# Minibinder against a DUF4318 domain-containing protein

## Starting design

The target is a DUF4318 domain-containing protein from an unclassified member of the Bacillota; the sequence used may be one domain of it. The binder is a minibinder of 93 residues. All structures and binding effects described here are computed predictions, and none has been measured.

Target sequence: MLKEFKELFSKLTTGVITIELDERYDDKTDLTNAVALYLTEEGSQCEVIDKDTIVVDGFHYTVNEKIIYSRIPFQQVVLRKIKE

Starting binder sequence: HPSEKELMLMLGFDLLKFWSLFKQGMATKKDIIEALGISEFFKNKFKSKKVKEITENFMELLKKFYNGEVSNIQFDAQFTSIMEQYIEELEKQ

Backbone model:
């Protein structure tokens, strides 16, 4: 049970976080800068370190987009924590 | 009568279920309230002062999340940190 609990925790720590922005961005660098601004306005300390990589409160994330095709297509931003 | 370790595992899995829903963007305010209630129930059963304190930290984080006082990424980082402390105590059991 403890082994299974720790394995589940470890798996979940590498999971993604989704956020939604007010605007849609086609350029990866523009998206990453917009994400950093959004998170800074929410009170996080953010630093953009590459076209698709940010540091948020000491954790490294890759920034990716996901388009949800429904009646009204919308963009989700997917942040994936980089395990170091 | 479940041991302290068994109680901590039971609460721990319930909190990880919530965290999984959160990561999928599927956690609702009702889910947060349920996680709070479950946390309080187990907190009252725990004997260890340290385990009670860590459980209170989960509850405080859940309340902040419910009230919009922490962002999704802040919640995730703080949940991770508190769970690491919880696991450390769980390993002592």

The binder lays two of its helices, the first and the fourth, against the target. On the target side, they meet the N-terminal helix, several nearby strands and the loop around Gly43 and Ser44.

From binder helix 1, Leu9, Phe13, Leu16 and Trp19 run along the target's N-terminal helix, touching residues between Met1 and Thr13. Ser20 and Lys23 sit near target Leu12, and Lys23 also hydrogen-bonds to that residue's backbone. Phe22 contacts target Ile17.

From binder helix 4, Ile73 rests on target Leu39, Val56 and Tyr61. Asp76 forms a salt bridge with target Lys81. Further along, Thr80, Met83, Glu84, Ile87 and Leu90 cover parts of the target's N-terminal helix, chiefly Phe5 and Phe9, and Glu91 pairs with target Lys6. Just before this helix, Ser71 touches target Glu42.

Each mutant below is compared with the template, meaning the best design so far. The template changes only when a mutant outperforms it.

## 1. Ala77His

Ala77His is predicted to be neutral, so the template is unchanged. Ala77 lies on binder helix 4 and has no steady contact with the target. The histidine reaches further, resting on target Phe59 and hydrogen-bonding to target Tyr61. The new contacts suit an aromatic, polar side chain, yet they bring no predicted gain here, and the contacts alone do not say why.

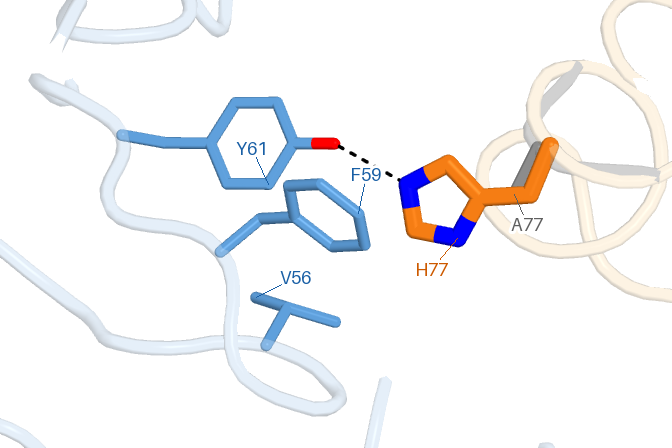
Close-up of Ala77His with target residues Val56, Phe59 and Tyr61; the old side chain is gray, the new one orange and the target's residues blue. Here and below, any dashes link polar atoms that lie close in one sampled model; the discussion ignores those that don't recur across predictions.

## 2. Leu16Asn

The Leu16Asn mutant is expected to be a much weaker binder, and the template stays. Leu16 is in the middle of binder helix 1, where it touches target Phe5, Leu8, Phe9 and Leu12, an entirely hydrophobic set. With asparagine, the model yields no pose reliable enough to read contacts from. A likely reason for the drop is that a polar side chain is poorly suited to such greasy surroundings.

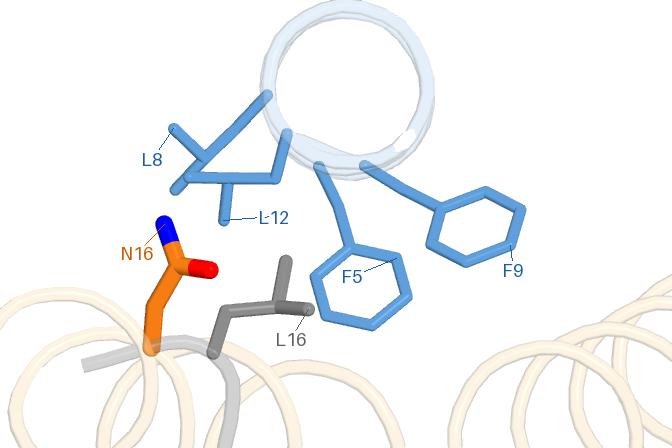
Close-up of Leu16Asn, laid onto the earlier design's pose, with target residues Phe5, Leu8, Phe9 and Leu12.

## 3. Glu91Tyr

Predicted binding is weaker for Glu91Tyr, which is not carried forward. Glu91 sits near the end of binder helix 4 and forms a salt bridge with target Lys6. Tyrosine has no negative charge to offer that lysine, so losing the ion pair probably contributes. The mutant's pose is too uncertain to show what the tyrosine does instead.

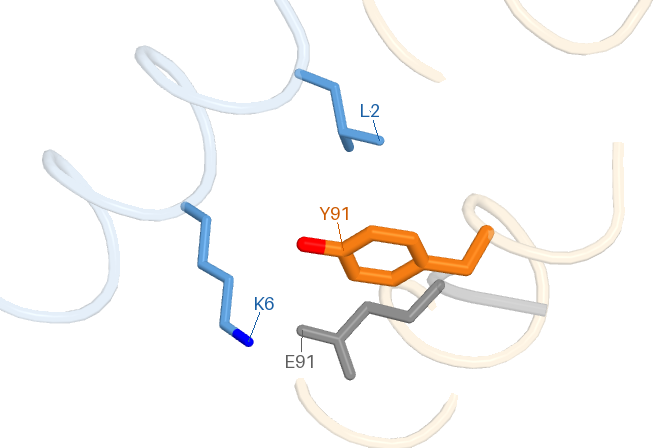
Close-up of Glu91Tyr with target residues Leu2 and Lys6.

## 4. Ser20Met

Ser20Met performs on a par with the template in silico, and the template is kept. Both the small serine and the longer methionine, on binder helix 1, contact target Leu12. Elsewhere, binder Ile73 picks up a contact with target Ile17. The added hydrophobic bulk seems to be tolerated without being rewarded, perhaps because the side chain still meets the same single target residue.

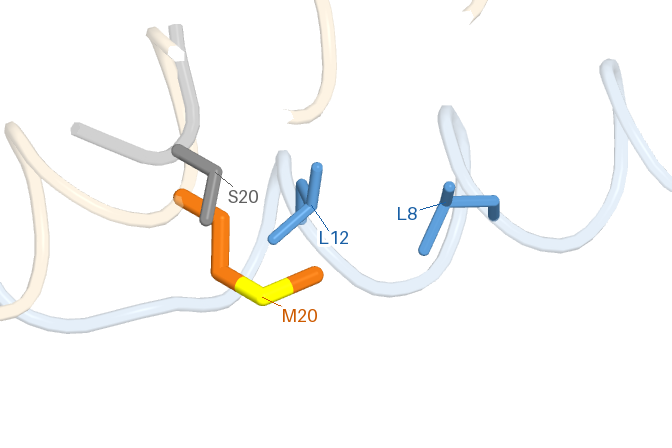
Close-up of Ser20Met with target residues Leu8 and Leu12.

## 5. Leu9Met

The Leu9Met mutation is predicted to be neutral, leaving the template as it is. Leu9, on binder helix 1, touches target Met1 and Phe5; methionine keeps both and adds target Leu2. Other contacts shift too. Binder Lys23 trades target Leu12 for Gly15, binder Thr80 gains Phe59 and a hydrogen bond to Lys81, and binder Phe13 loses Glu4. The even result is plausible for a swap between two hydrophobic side chains of similar size.

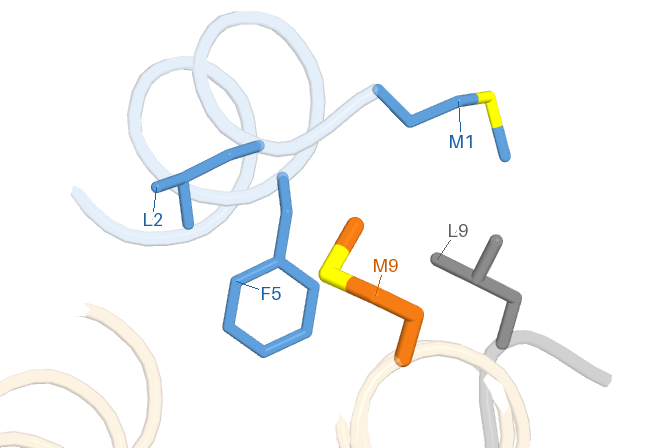
Close-up of Leu9Met with target residues Met1, Leu2 and Phe5.

## 6. Glu84Lys

By the score, Glu84Lys is about equal to the template, which remains in place. Glu84 of the binder, on helix 4, rests against target Phe9, and the lysine does the same. Reversing the charge therefore makes little predicted difference. That fits a position whose only listed partner is an uncharged aromatic ring, with no salt bridge to lose.

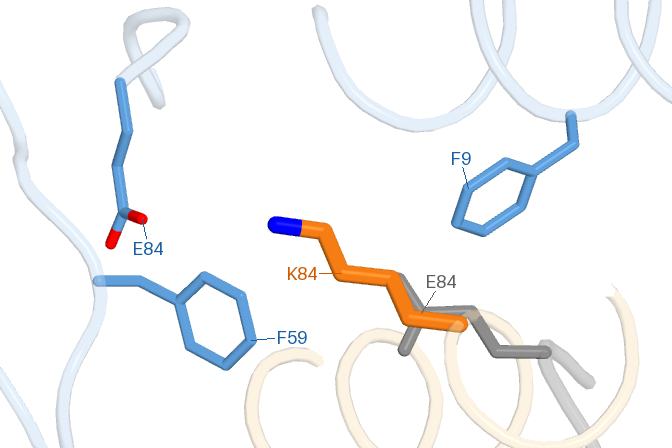
Close-up of Glu84Lys in the binder with target residues Phe9, Phe59 and Glu84.

## 7. Leu16Phe

Leu16Phe underperforms the template in silico, and the leucine is retained. This is the helix 1 position already tried as asparagine, surrounded by target Phe5, Leu8, Phe9 and Leu12. Phenylalanine is hydrophobic, so polarity cannot be the problem this time; its extra bulk may be. The drop is plain but smaller than with asparagine. Again, the modelled pose is not trustworthy enough to compare contacts.

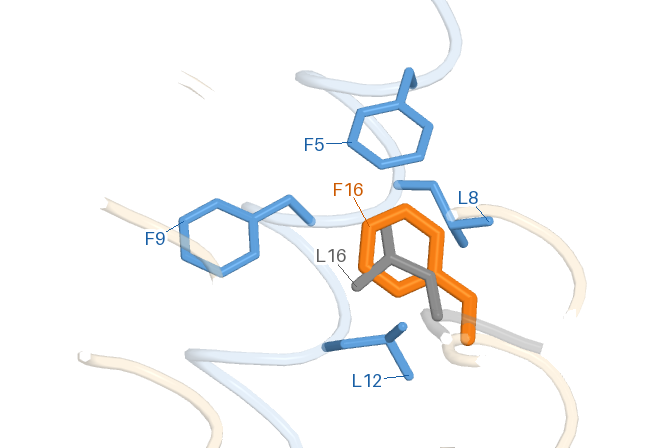
Close-up of Leu16Phe with target residues Phe5, Leu8, Phe9 and Leu12.

## 8. Trp19Leu

No real change is predicted for Trp19Leu, and the template stands. Trp19 on binder helix 1 spans target Phe9, Leu12 and Thr13, whereas the smaller leucine keeps only Leu12. Binder Lys23 also loses its packing on Leu12, while binder Leu9 gains target Leu2. The tryptophan's wider reach appears to add little to predicted binding, possibly because leucine preserves a hydrophobic contact at the same spot.

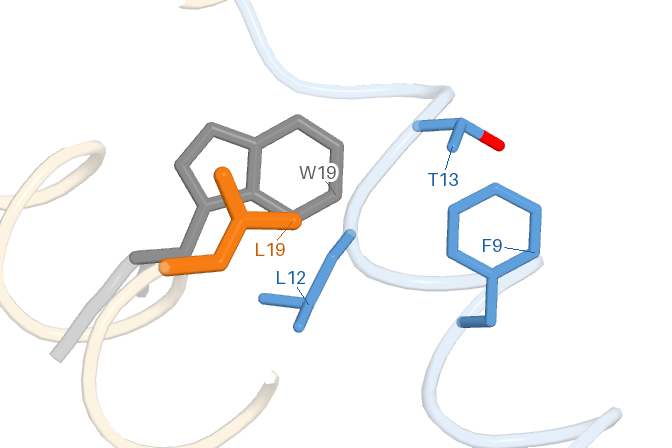
Close-up of Trp19Leu with target residues Phe9, Leu12 and Thr13.

## 9. Ser20Glu

Ser20Glu is predicted to be neutral and is not adopted. As with methionine at this position, the new side chain keeps the contact with target Leu12. Binder Ile73 gains a contact with target Leu79. Serine, methionine and glutamate all score alike, which suggests that neither size nor charge matters much here.

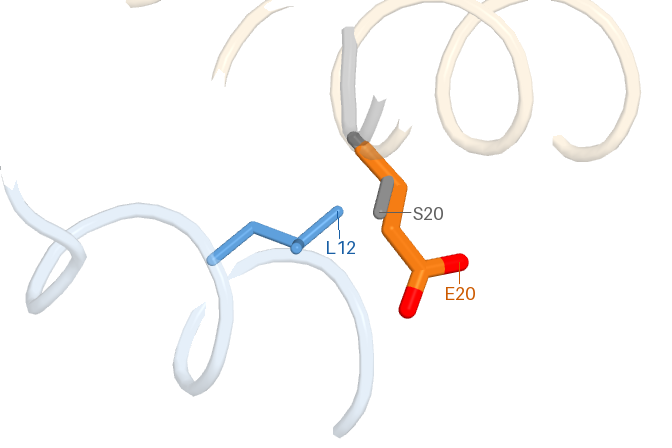
Close-up of Ser20Glu with target residue Leu12.

## 10. Leu90Arg

The Leu90Arg mutant is far inferior by the score, so Leu90 stays in the template. This residue, near the end of binder helix 4, sits on target Leu2 and Phe5. Arginine brings a positive charge to a hydrophobic patch, a probable reason for the large predicted loss. No dependable pose comes out of the model, so the arginine's own contacts remain unknown.

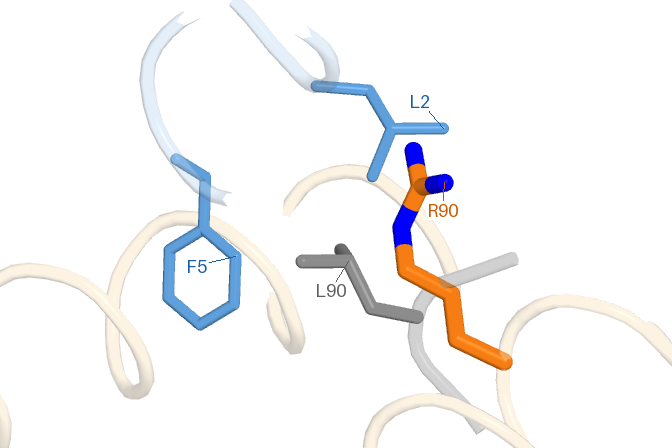
Close-up of Leu90Arg with target residues Leu2 and Phe5.

## 11. Phe22Met

Phe22Met is expected to bind about as well as the template, which is left unchanged. Phe22, on binder helix 1, touches target Ile17; methionine makes no steady contact at all. Meanwhile, the backbone of binder Lys23 bonds with that of target Thr18, and binder Ile73 exchanges target Leu39 for Ile17. The lost phenylalanine contact may be a minor one, or the shifts nearby may offset it.

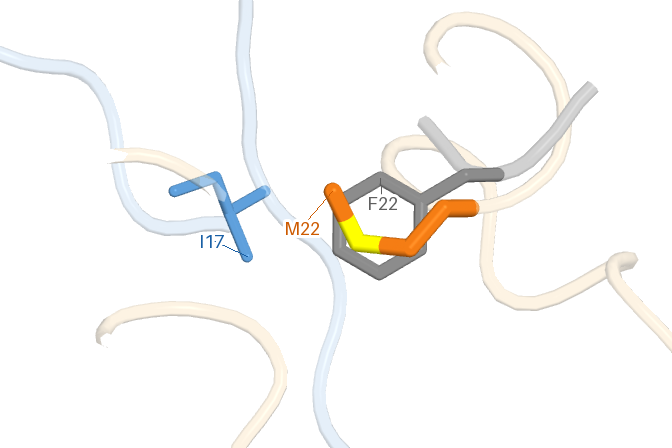
Close-up of Phe22Met with target residue Ile17.

## 12. Asn72Ile

Asn72Ile is predicted to be strongly beneficial, and it becomes the new template. At the start of binder helix 4, Asn72 only grazes target Ile17 and Thr18. Ile72 instead packs against target Glu42, and its backbone hydrogen-bonds to that residue.

Nearby, binder Ser71 gains a hydrogen bond to target Ser44, and Lys23 gains a backbone bond with Thr18, while Ile73 loses Leu39. The Lys23 bond also appears in the neutral Phe22Met mutant, so it is unlikely to explain the gain alone. Isoleucine may simply cost less to bury than polar asparagine.

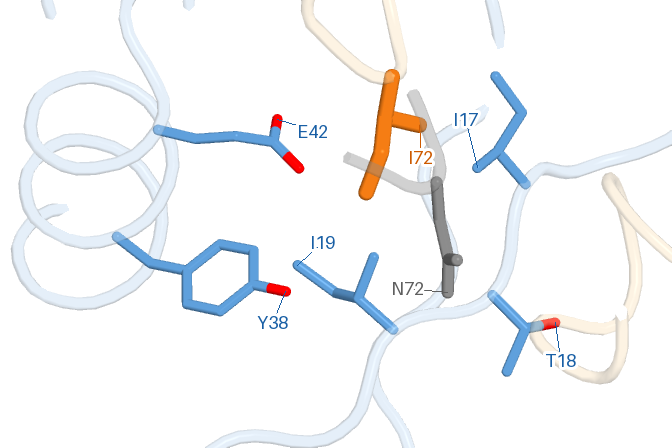
Close-up of Asn72Ile with target residues Ile17, Thr18, Ile19, Tyr38 and Glu42.

## 13. Tyr86Phe

Against the template that now carries Ile72, Tyr86Phe is predicted to be neutral, and the template does not change. Tyr86 is on binder helix 4 but has no steady contact with the target. Phenylalanine, which differs only by lacking the hydroxyl group, makes just a marginal contact with target Phe5. A small change at the edge of the interface would be expected to matter little.

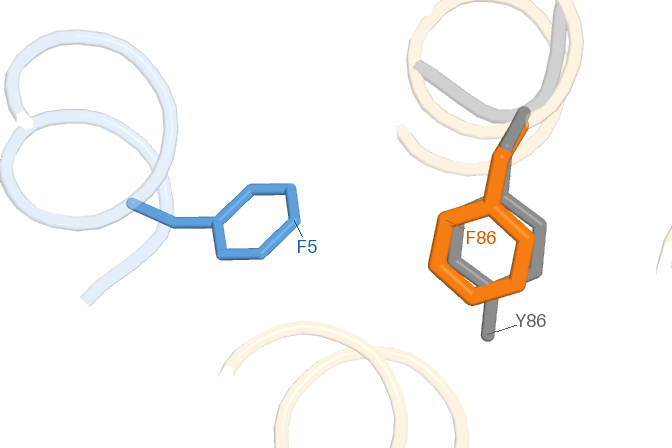
Close-up of Tyr86Phe with target residue Phe5.

## 14. Ile73Phe

Predicted binding is far weaker for Ile73Phe, and the template keeps its isoleucine. Ile73, on binder helix 4, touches target Val56 and Tyr61. Phenylalanine retains both and adds Ile17, Leu39 and Leu79, so a count of neighbors would point the wrong way. What disappears is the backbone hydrogen bond from binder Ile72 to target Glu42. The larger ring may crowd this site and disturb its neighbor.

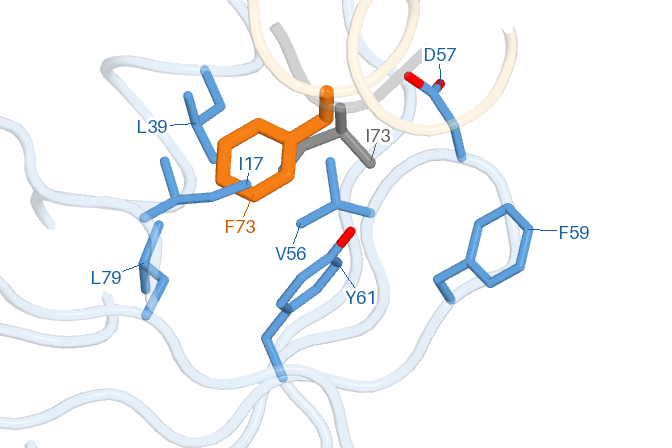
Close-up of Ile73Phe with target residues Ile17, Leu39, Val56, Asp57, Phe59, Tyr61 and Leu79.

## 15. Leu90Phe

Leu90Phe matches the template by the score, and the template carries on as before. The phenylalanine keeps target Leu2 but gives up Phe5. Binder Ile73 gains Leu39, and binder Lys5 loses its contact with Leu2. Unlike arginine, which is far worse here, phenylalanine is uncharged and hydrophobic, and that shared character with leucine probably explains why it is tolerated.

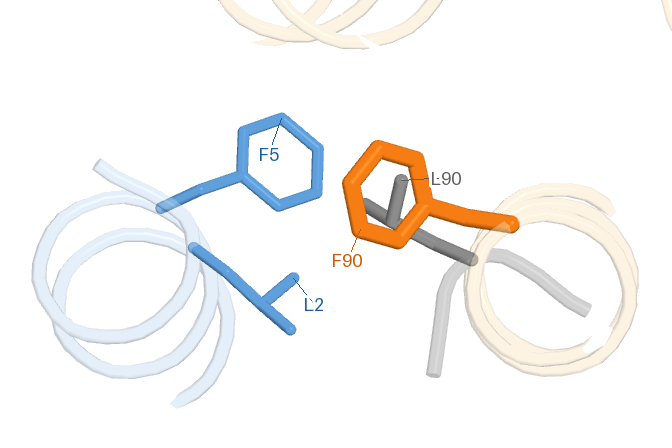
Close-up of Leu90Phe with target residues Leu2 and Phe5.

## 16. Ile73Tyr

Ile73Tyr is expected to be a much weaker binder, and Ile73 remains. Tyrosine holds on to target Val56 and Tyr61 and adds Ile17 and Leu39. In return, binder Ile72 loses both its backbone hydrogen bond to target Glu42 and its packing there, and binder Ala77 loses Phe59. As with phenylalanine, the bulk of an aromatic ring is the likeliest cause.

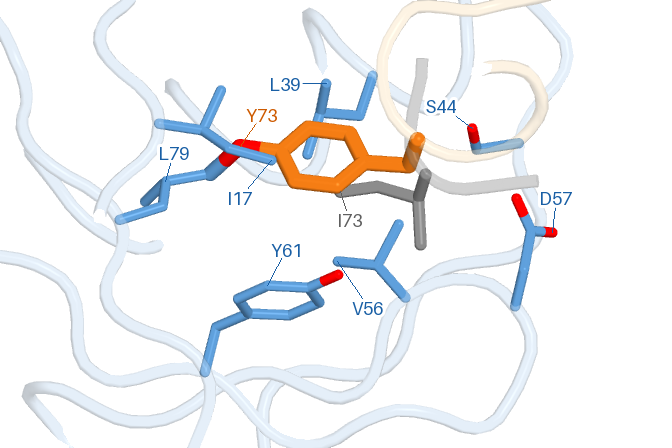
Close-up of Ile73Tyr with target residues Ile17, Leu39, Ser44, Val56, Asp57, Tyr61 and Leu79.

## 17. Ala77His

On the template with Ile72, Ala77His is predicted to be beneficial, and it is carried forward. Ala77 now touches target Phe59. Histidine keeps that contact, adds packing on Lys81 and hydrogen-bonds to Tyr61. A larger side chain that is both aromatic and polar plausibly suits this mixed patch. The same mutation is neutral beside Asn72, so its benefit seems to depend on context, though the contacts do not show how.

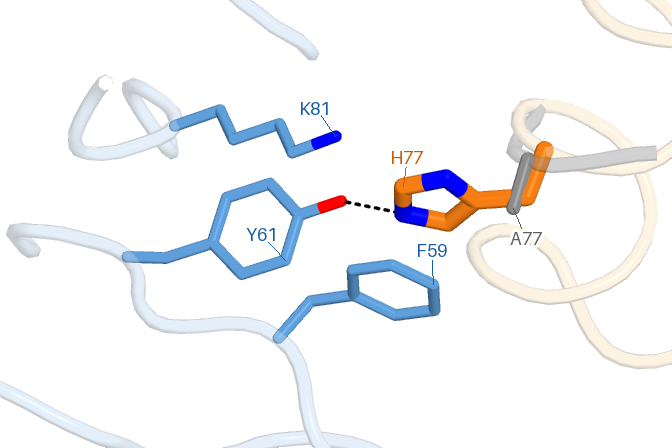
Close-up of Ala77His with target residues Phe59, Tyr61 and Lys81.

## Final design

The best design overall combines Asn72Ile and Ala77His, and it is predicted to be a far stronger binder than the starting design.

Final binder sequence: HPSEKELMLMLGFDLLKFWSLFKQGMATKKDIIEALGISEFFKNKFKSKKVKEITENFMELLKKFYNGEVSIIQFDHQFTSIMEQYIEELEKQ

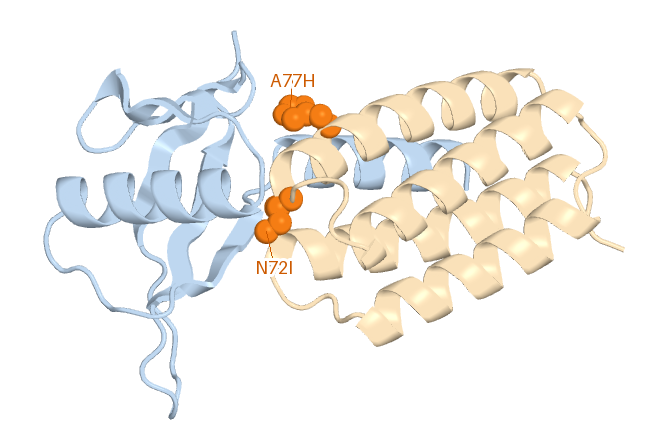
The whole final complex, with the target in pale blue, the binder in pale orange and the side chains that differ from the start as orange spheres.

## What this target wants from a binder

The predictions favor a hydrophobic face against the target's N-terminal helix. Binder position 16 is the most demanding one tested there: leucine is preferred, phenylalanine is worse and asparagine far worse. Position 90 also calls for a hydrophobic side chain but accepts leucine or phenylalanine; arginine is the one to avoid. Phe13, Met83 and Ile87 line the same helix, but no mutation tests them.

At the start of binder helix 4, isoleucine is favored at both 72 and 73. Position 72 gains greatly over asparagine, while position 73 should not be given a bulky aromatic, even one that appears to add contacts. Histidine at 77 is favored once Ile72 is present. At 91, glutamate opposite target Lys6 is preferred to tyrosine, which is consistent with a useful salt bridge.

Other positions are more forgiving. Those at 9, 19, 20, 22, 84 and 86 accept the substitutions tried with little predicted change, which leaves room to adjust them for other reasons. The broader lesson is to judge a contact by how well its chemistry and size fit the site, since extra contacts alone do not reliably bring stronger predicted binding.